Substitutions in a minibinder against Clostridium acetobutylicum thymidine kinase

Target, thymidine kinase: MYRPKDHGWVEVIVGPMYSGKSEELIRRIRRAKIAKQKIQVFKPEIDNRYSKEDVVSHMGEKEQAVAIKNSREILKYFEEDTEVIAIDEVQFFDDEIVEIVNKIAESGRRVICAGLDMDFRGKPFGPIPELMAIAEFVDKIQAICVVCGNPATRTQRLINGKPAFYDDPVVLIGAMESYEARCRKCHVVPQKKEV

Starting minibinder, 63 residues: NLLEKLLSMSKDELKAFFDEMIKKGNDKNTKFEPPYKFGNYIVYIVDFVEDGVPHFVKKVFDQ

The target site included a largely hydrophobic loop from Val171 to Met176 and the strand from Glu177 to Glu180. Around them lay Met17, Tyr18, Asp47, Arg49, Tyr50, His58 and Ile144 to Val146. All structures were predicted, and effects on binding were read from computed interface scores rather than measured. The starting design, the initial running best, could not be placed reliably on the target.

Round 1 changed binder Pro54 to Gly in strand 4, and the score stayed equally poor. Freeing the backbone from the proline ring was not enough to define a binding mode.

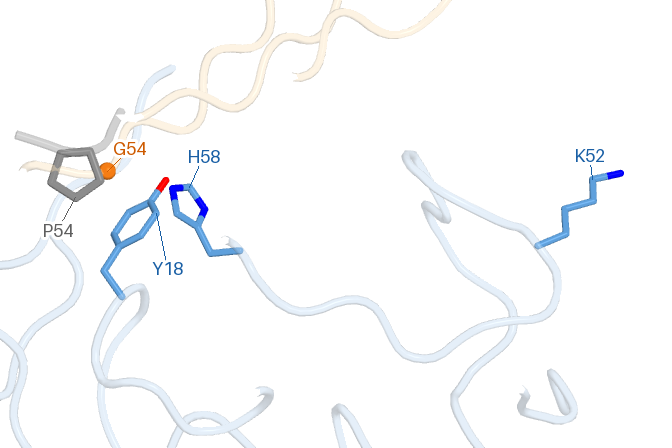
Pro54 to Gly, with the old residue in gray, the new in orange, and target Tyr18, Lys52 and His58 in blue. In every panel, a dashed line is a polar contact in that particular model; the text goes by what most predictions agree on, which may be fewer bonds.

Round 2 combined Asp27 to Ser in a binder loop with Lys58 to Arg and Lys59 to Leu in strand 4. Predicted affinity was no better, and the placement remained uncertain.

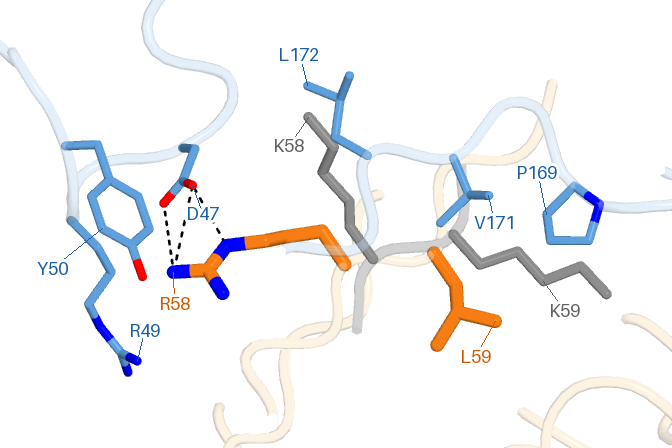
Lys58 to Arg and Lys59 to Leu, with target Asp47, Arg49, Tyr50 and Val171.

Round 3 made three substitutions in binder strand 4: Val53 to His, Pro54 to Gly and Lys58 to Arg. The variant scored as poorly as the start and offered no dependable contacts to interpret.

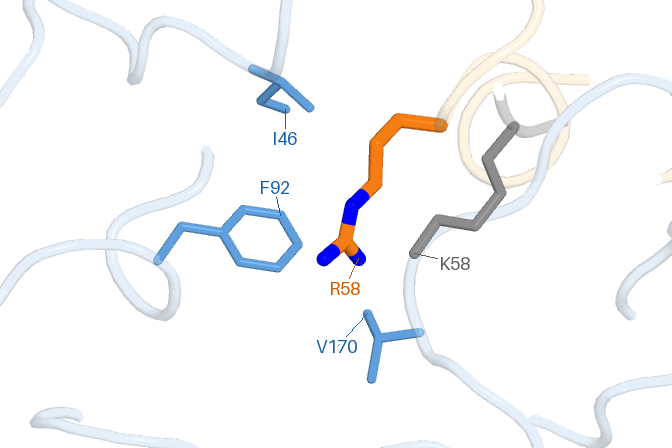
Lys58 to Arg, with target Ile46, Phe92 and Val170.

Round 4 changed binder Tyr36 to Lys in strand 2, and Tyr41 to Met and Ile45 to Glu in strand 3. Predicted affinity remained poor. Removing the rings and adding charges left the complex ill defined.

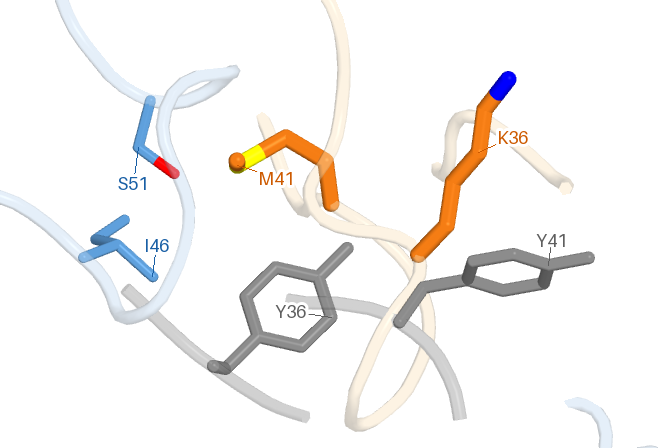
Tyr41 to Met and Tyr36 to Lys, with target Ile46 and Ser51.

Round 5 tried binder Leu3 to Tyr in helix 1, Phe38 to Met in strand 2 and Ile45 to Lys in strand 3. This too was level with the start by the score, without a credible docking position.

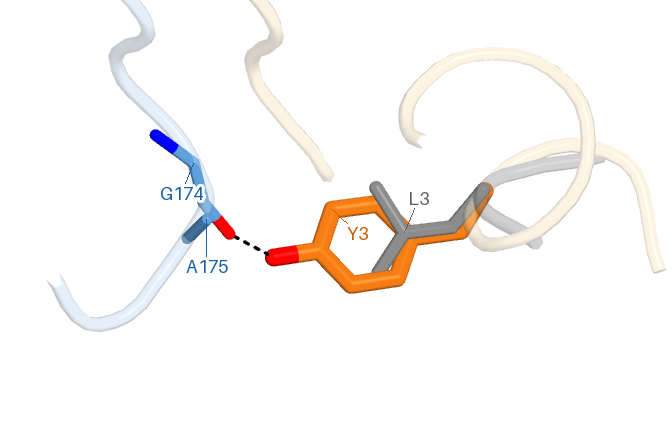
Leu3 to Tyr, with target Gly174 and Ala175.

Round 6 changed binder Ile42 to Asp in strand 3, and Val57 to Glu and Phe61 to Leu in strand 4. The score was just as poor. The more acidic sheet found no clear seat, and the start remained the running best.

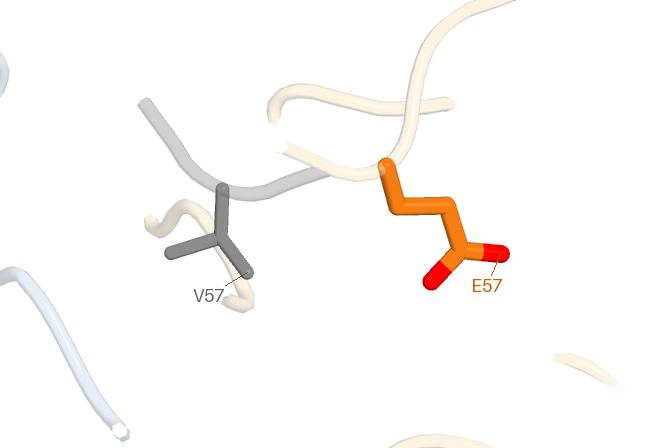
Val57 to Glu, with no target residue near enough to draw.

Round 7 combined binder Lys11 to Asn in helix 2 with Lys58 to Arg and Lys59 to Leu in strand 4. Predicted affinity increased, and this became the running best. A defined complex emerged, in which binder Asn11 lay against target Gly174 and hydrogen-bonded to its backbone, while binder Leu59 made a hydrophobic contact with target Met176. Binder Arg58 engaged target Glu177 through both a salt bridge and a hydrogen bond between backbones. It also rested against target Asn48 and Arg49, hydrogen-bonding to the Asn48 backbone.

Leucine plausibly suited the nonpolar methionine better than a charged lysine, and arginine offered more hydrogen-bond donors. Yet the same pair had not helped alongside Ser27 in round 2, so the gain could be assigned only to the combination.

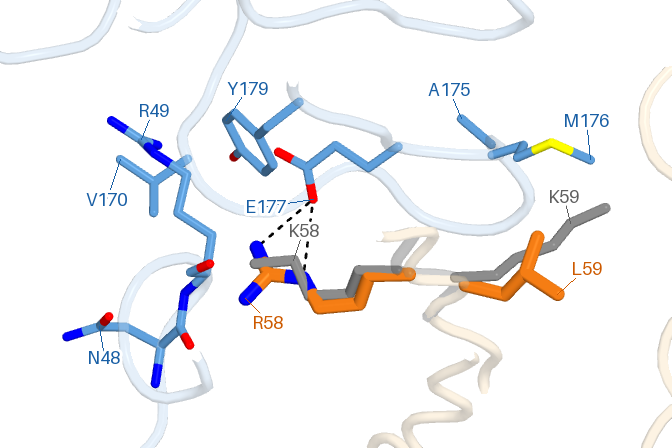
Lys58 to Arg and Lys59 to Leu, with target Asn48, Arg49, Met176 and Glu177.

Round 8 changed Pro54 to Glu, His55 to Arg and Arg58 to Lys in binder strand 4. The result was inferior to the running best by the score. Previously, binder Pro54 had leaned on target Tyr18, His55 had grazed that ring, and Arg58 had linked target Asn48 and Glu177. Now the placement was unreliable. Lysine may have lacked the reach of arginine despite keeping its charge, but the other substitutions could equally have been responsible.

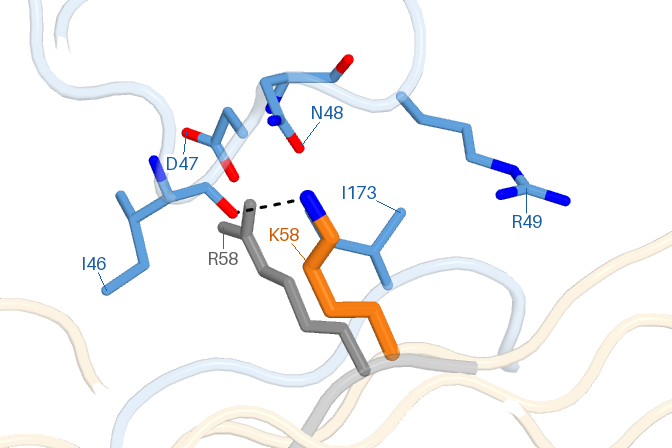
Arg58 to Lys, with target Asp47, Asn48, Arg49 and Ile173.

Round 9 tried binder Leu14 to Met in helix 2, Lys37 to Asn in strand 2 and Pro54 to Leu in strand 4. Predicted affinity was about unchanged, and the variant was not kept. Binder Leu14 had touched target Met176 and binder Pro54 target Tyr18, while Lys37 had no consistent partner. The new complex was too uncertain for contacts to explain the similar score.

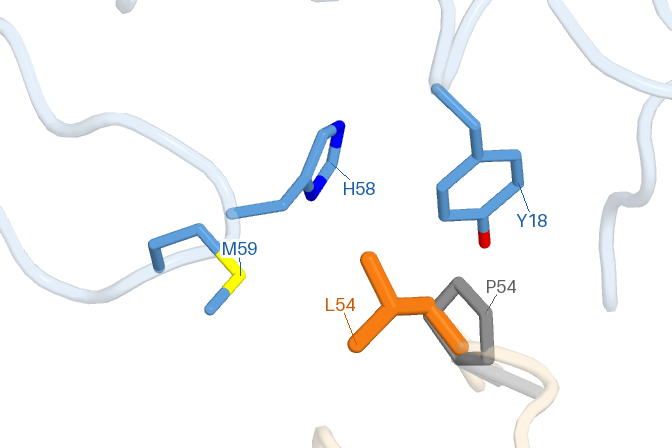
Pro54 to Leu, with target Tyr18, His58 and Met59.

Round 10 changed binder Phe38 to Gln, Ile45 to Ser and Leu59 to Phe, in strands 2, 3 and 4. The score hardly moved, and the running best stood. The binder, however, docked differently. Where Phe38 had met target Asp47, Gln38 nestled against target Pro44, Ile46 and Phe92 and hydrogen-bonded to nearby backbone. Binder position 45 lost target Lys52, and position 59 moved from target Met176 to Val171. A similar score thus concealed a different interface.

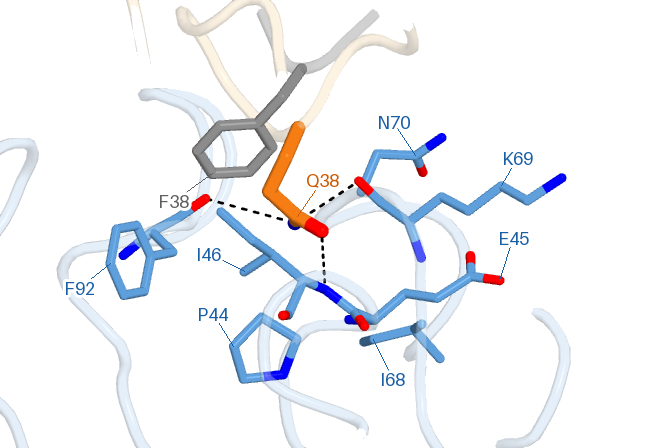
Phe38 to Gln, with target Pro44, Glu45, Ile46, Lys69 and Phe92.

Round 11 brought binder Tyr36 to Arg in strand 2, with Val57 to Met and Leu59 to Phe in strand 4. Predicted affinity held about steady, and none was carried forward. Binder position 36 exchanged packing against target Asp47 for a hydrogen bond to Asn48. Both larger hydrophobic residues kept target Met176, with Met57 also reaching target Ser178, and Phe59 target Gly174 and Ala175.

Elsewhere, binder Lys31 gained target Met59, and binder Phe38 shifted from target Asp47 to Ile46 and Arg49. Binder Leu7 lost target Met176, and binder Phe56 lost its backbone bond to target Tyr179. The gains and losses may have cancelled.

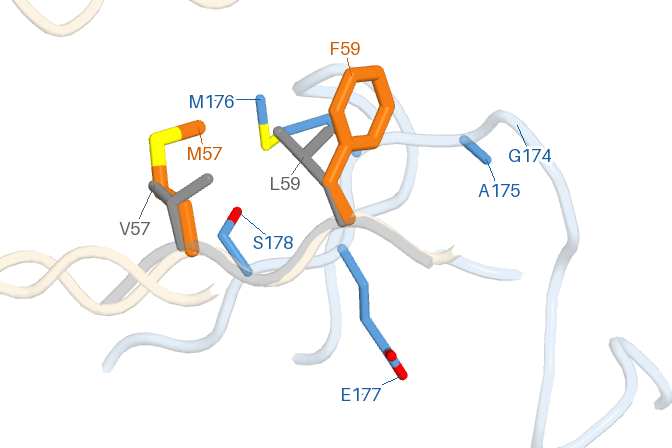
Val57 to Met and Leu59 to Phe, with target Gly174 through Ser178.

Round 12 changed only Phe61 to Tyr in binder strand 4, and predicted affinity decreased. Phe61 had lain against target Gly174, whereas the variant had no trustworthy placement. The added hydroxyl may have been costly to accommodate without a hydrogen-bond partner.

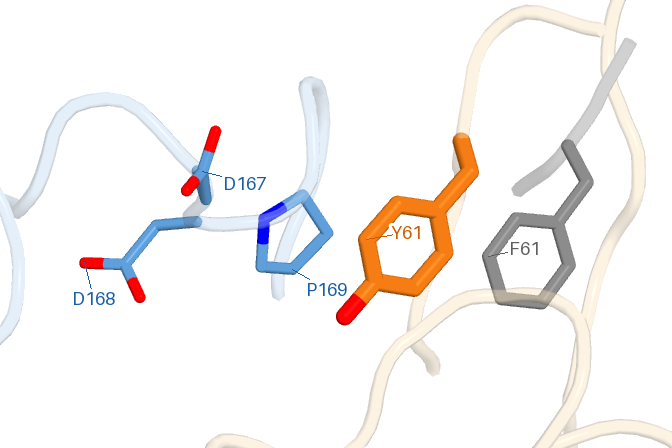
Phe61 to Tyr, with target Asp167, Asp168 and Pro169.

Round 13 changed only Val53 to His in binder strand 4. Slightly superior by the score, it became the running best. Valine had touched target Val146, and the larger histidine ring reached Ile144 as well. Binder Asp47 also gained a salt bridge to target Lys52. Either contact might account for the small gain.

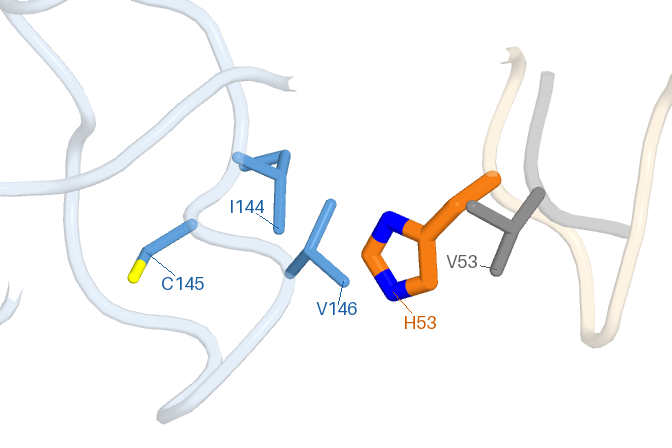
Val53 to His, with target Ile144, Cys145 and Val146.

Round 14 combined binder Met21 to Gln in helix 2, Glu33 to Leu in a loop and Pro54 to Gly in strand 4. Predicted affinity increased greatly, and all three entered the running best. Position 21 had no regular target contact before or after. Glu33 had also lacked one, but Leu33 settled against target Arg49 and Tyr50, whose aliphatic stem and ring suit a nonpolar partner. Gly54 only brushed target Tyr18, Tyr179 and Glu180, where proline had pressed against Tyr18.

Meanwhile, binder Asp47 gave up target Lys52, moved against target Tyr18 and hydrogen-bonded to it and to target His58. Removing proline may have made room for this, but glycine had not rescued the start in rounds 1 and 3, and no substitution was isolated here.

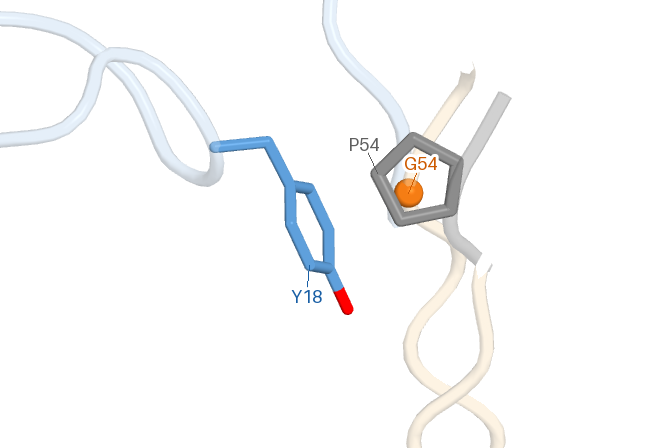
Pro54 to Gly, with target Tyr18.

Round 15 changed Lys28 to Glu and Asn29 to Asp in a binder loop, and Ile45 to Glu in strand 3. The variant was far inferior by the score, and its docking became uncertain. None of these positions had a persistent target contact in the running best, so direct contacts did not explain the drop. The added negative charge may have disturbed the fold or repelled acidic target residues.

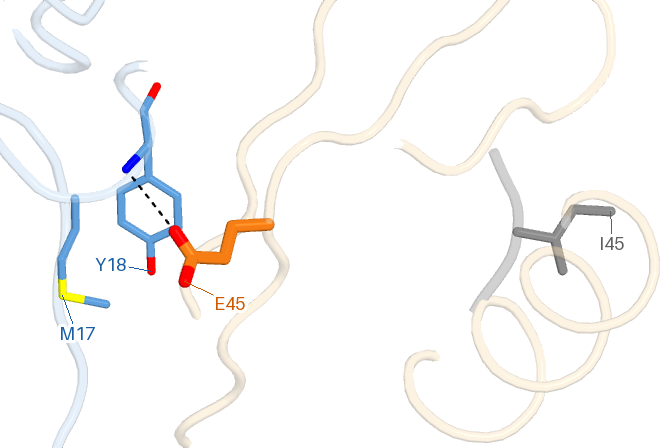
Ile45 to Glu, with target Met17 and Tyr18.

Round 16 changed only Tyr36 to Thr in binder strand 2. Predicted affinity decreased sharply. The tyrosine had rested on target Asp47, and with threonine no clear binding mode remained. Since arginine had been tolerated in round 11, albeit with other substitutions on an earlier design, side-chain length may have mattered more than the ring.

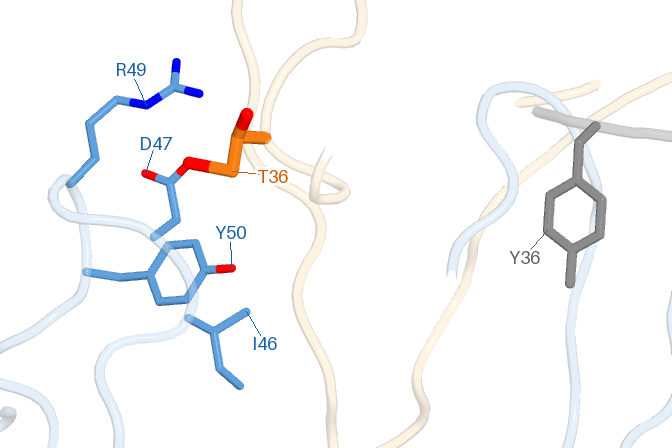
Tyr36 to Thr, with target Ile46, Asp47, Arg49 and Tyr50.

Round 17 combined Pro34 to Trp in a binder loop with Phe56 to Ile and Leu59 to Ala in strand 4. By the score it was far inferior, and the complex lost definition. Pro34 had no regular partner, but Phe56 had sat among target Met17, Tyr18, Tyr50 and Tyr179, and Leu59 against target Met176. Shrinking both probably removed hydrophobic packing, though the bulky tryptophan could also have distorted the loop.

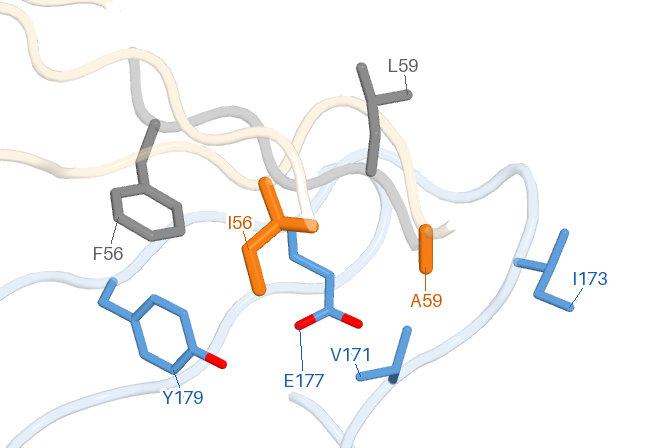
Phe56 to Ile and Leu59 to Ala, with target Val171, Ile173, Glu177 and Tyr179.

The overall best came from round 14, carrying Lys11 to Asn, Met21 to Gln, Glu33 to Leu, Val53 to His, Pro54 to Gly, Lys58 to Arg and Lys59 to Leu. It was far superior to the start by the score, with moderate confidence in its predicted interface.

Final minibinder: NLLEKLLSMSNDELKAFFDEQIKKGNDKNTKFLPPYKFGNYIVYIVDFVEDGHGHFVRLVFDQ

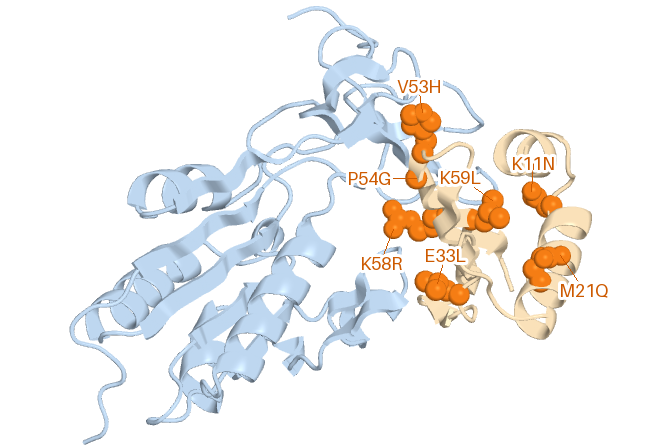
The final complex, with the target in pale blue, the binder in pale orange and side chains differing from the start as orange spheres.

The predictions favored a binder whose strand 4 paired with the target backbone, joining binder Phe56, Arg58 and Val60 to target Tyr179, Glu177 and Gly174, respectively. Along that strand they favored an aromatic residue at 56 among the target's tyrosines, arginine at 58 for target Glu177 and, slightly, histidine at 53. Nonpolar binder residues at 6, 7, 14, 57 and 59 surrounded target Met176, while binder Tyr41 and Val60 covered target Ile173. A long side chain at binder position 36 was preferred, as was the combination containing Leu33 and Gly54, in which binder Asp47 hydrogen-bonded to target Tyr18, Tyr50 and His58.

In the binder, the predictions disfavored threonine at 36 and tyrosine at 61, each tested alone. On the less certain evidence of combined substitutions, they also argued against shrinking 56 and 59, adding acids at 28, 29 and 45, and placing charges at 54 and 55 while giving up Arg58.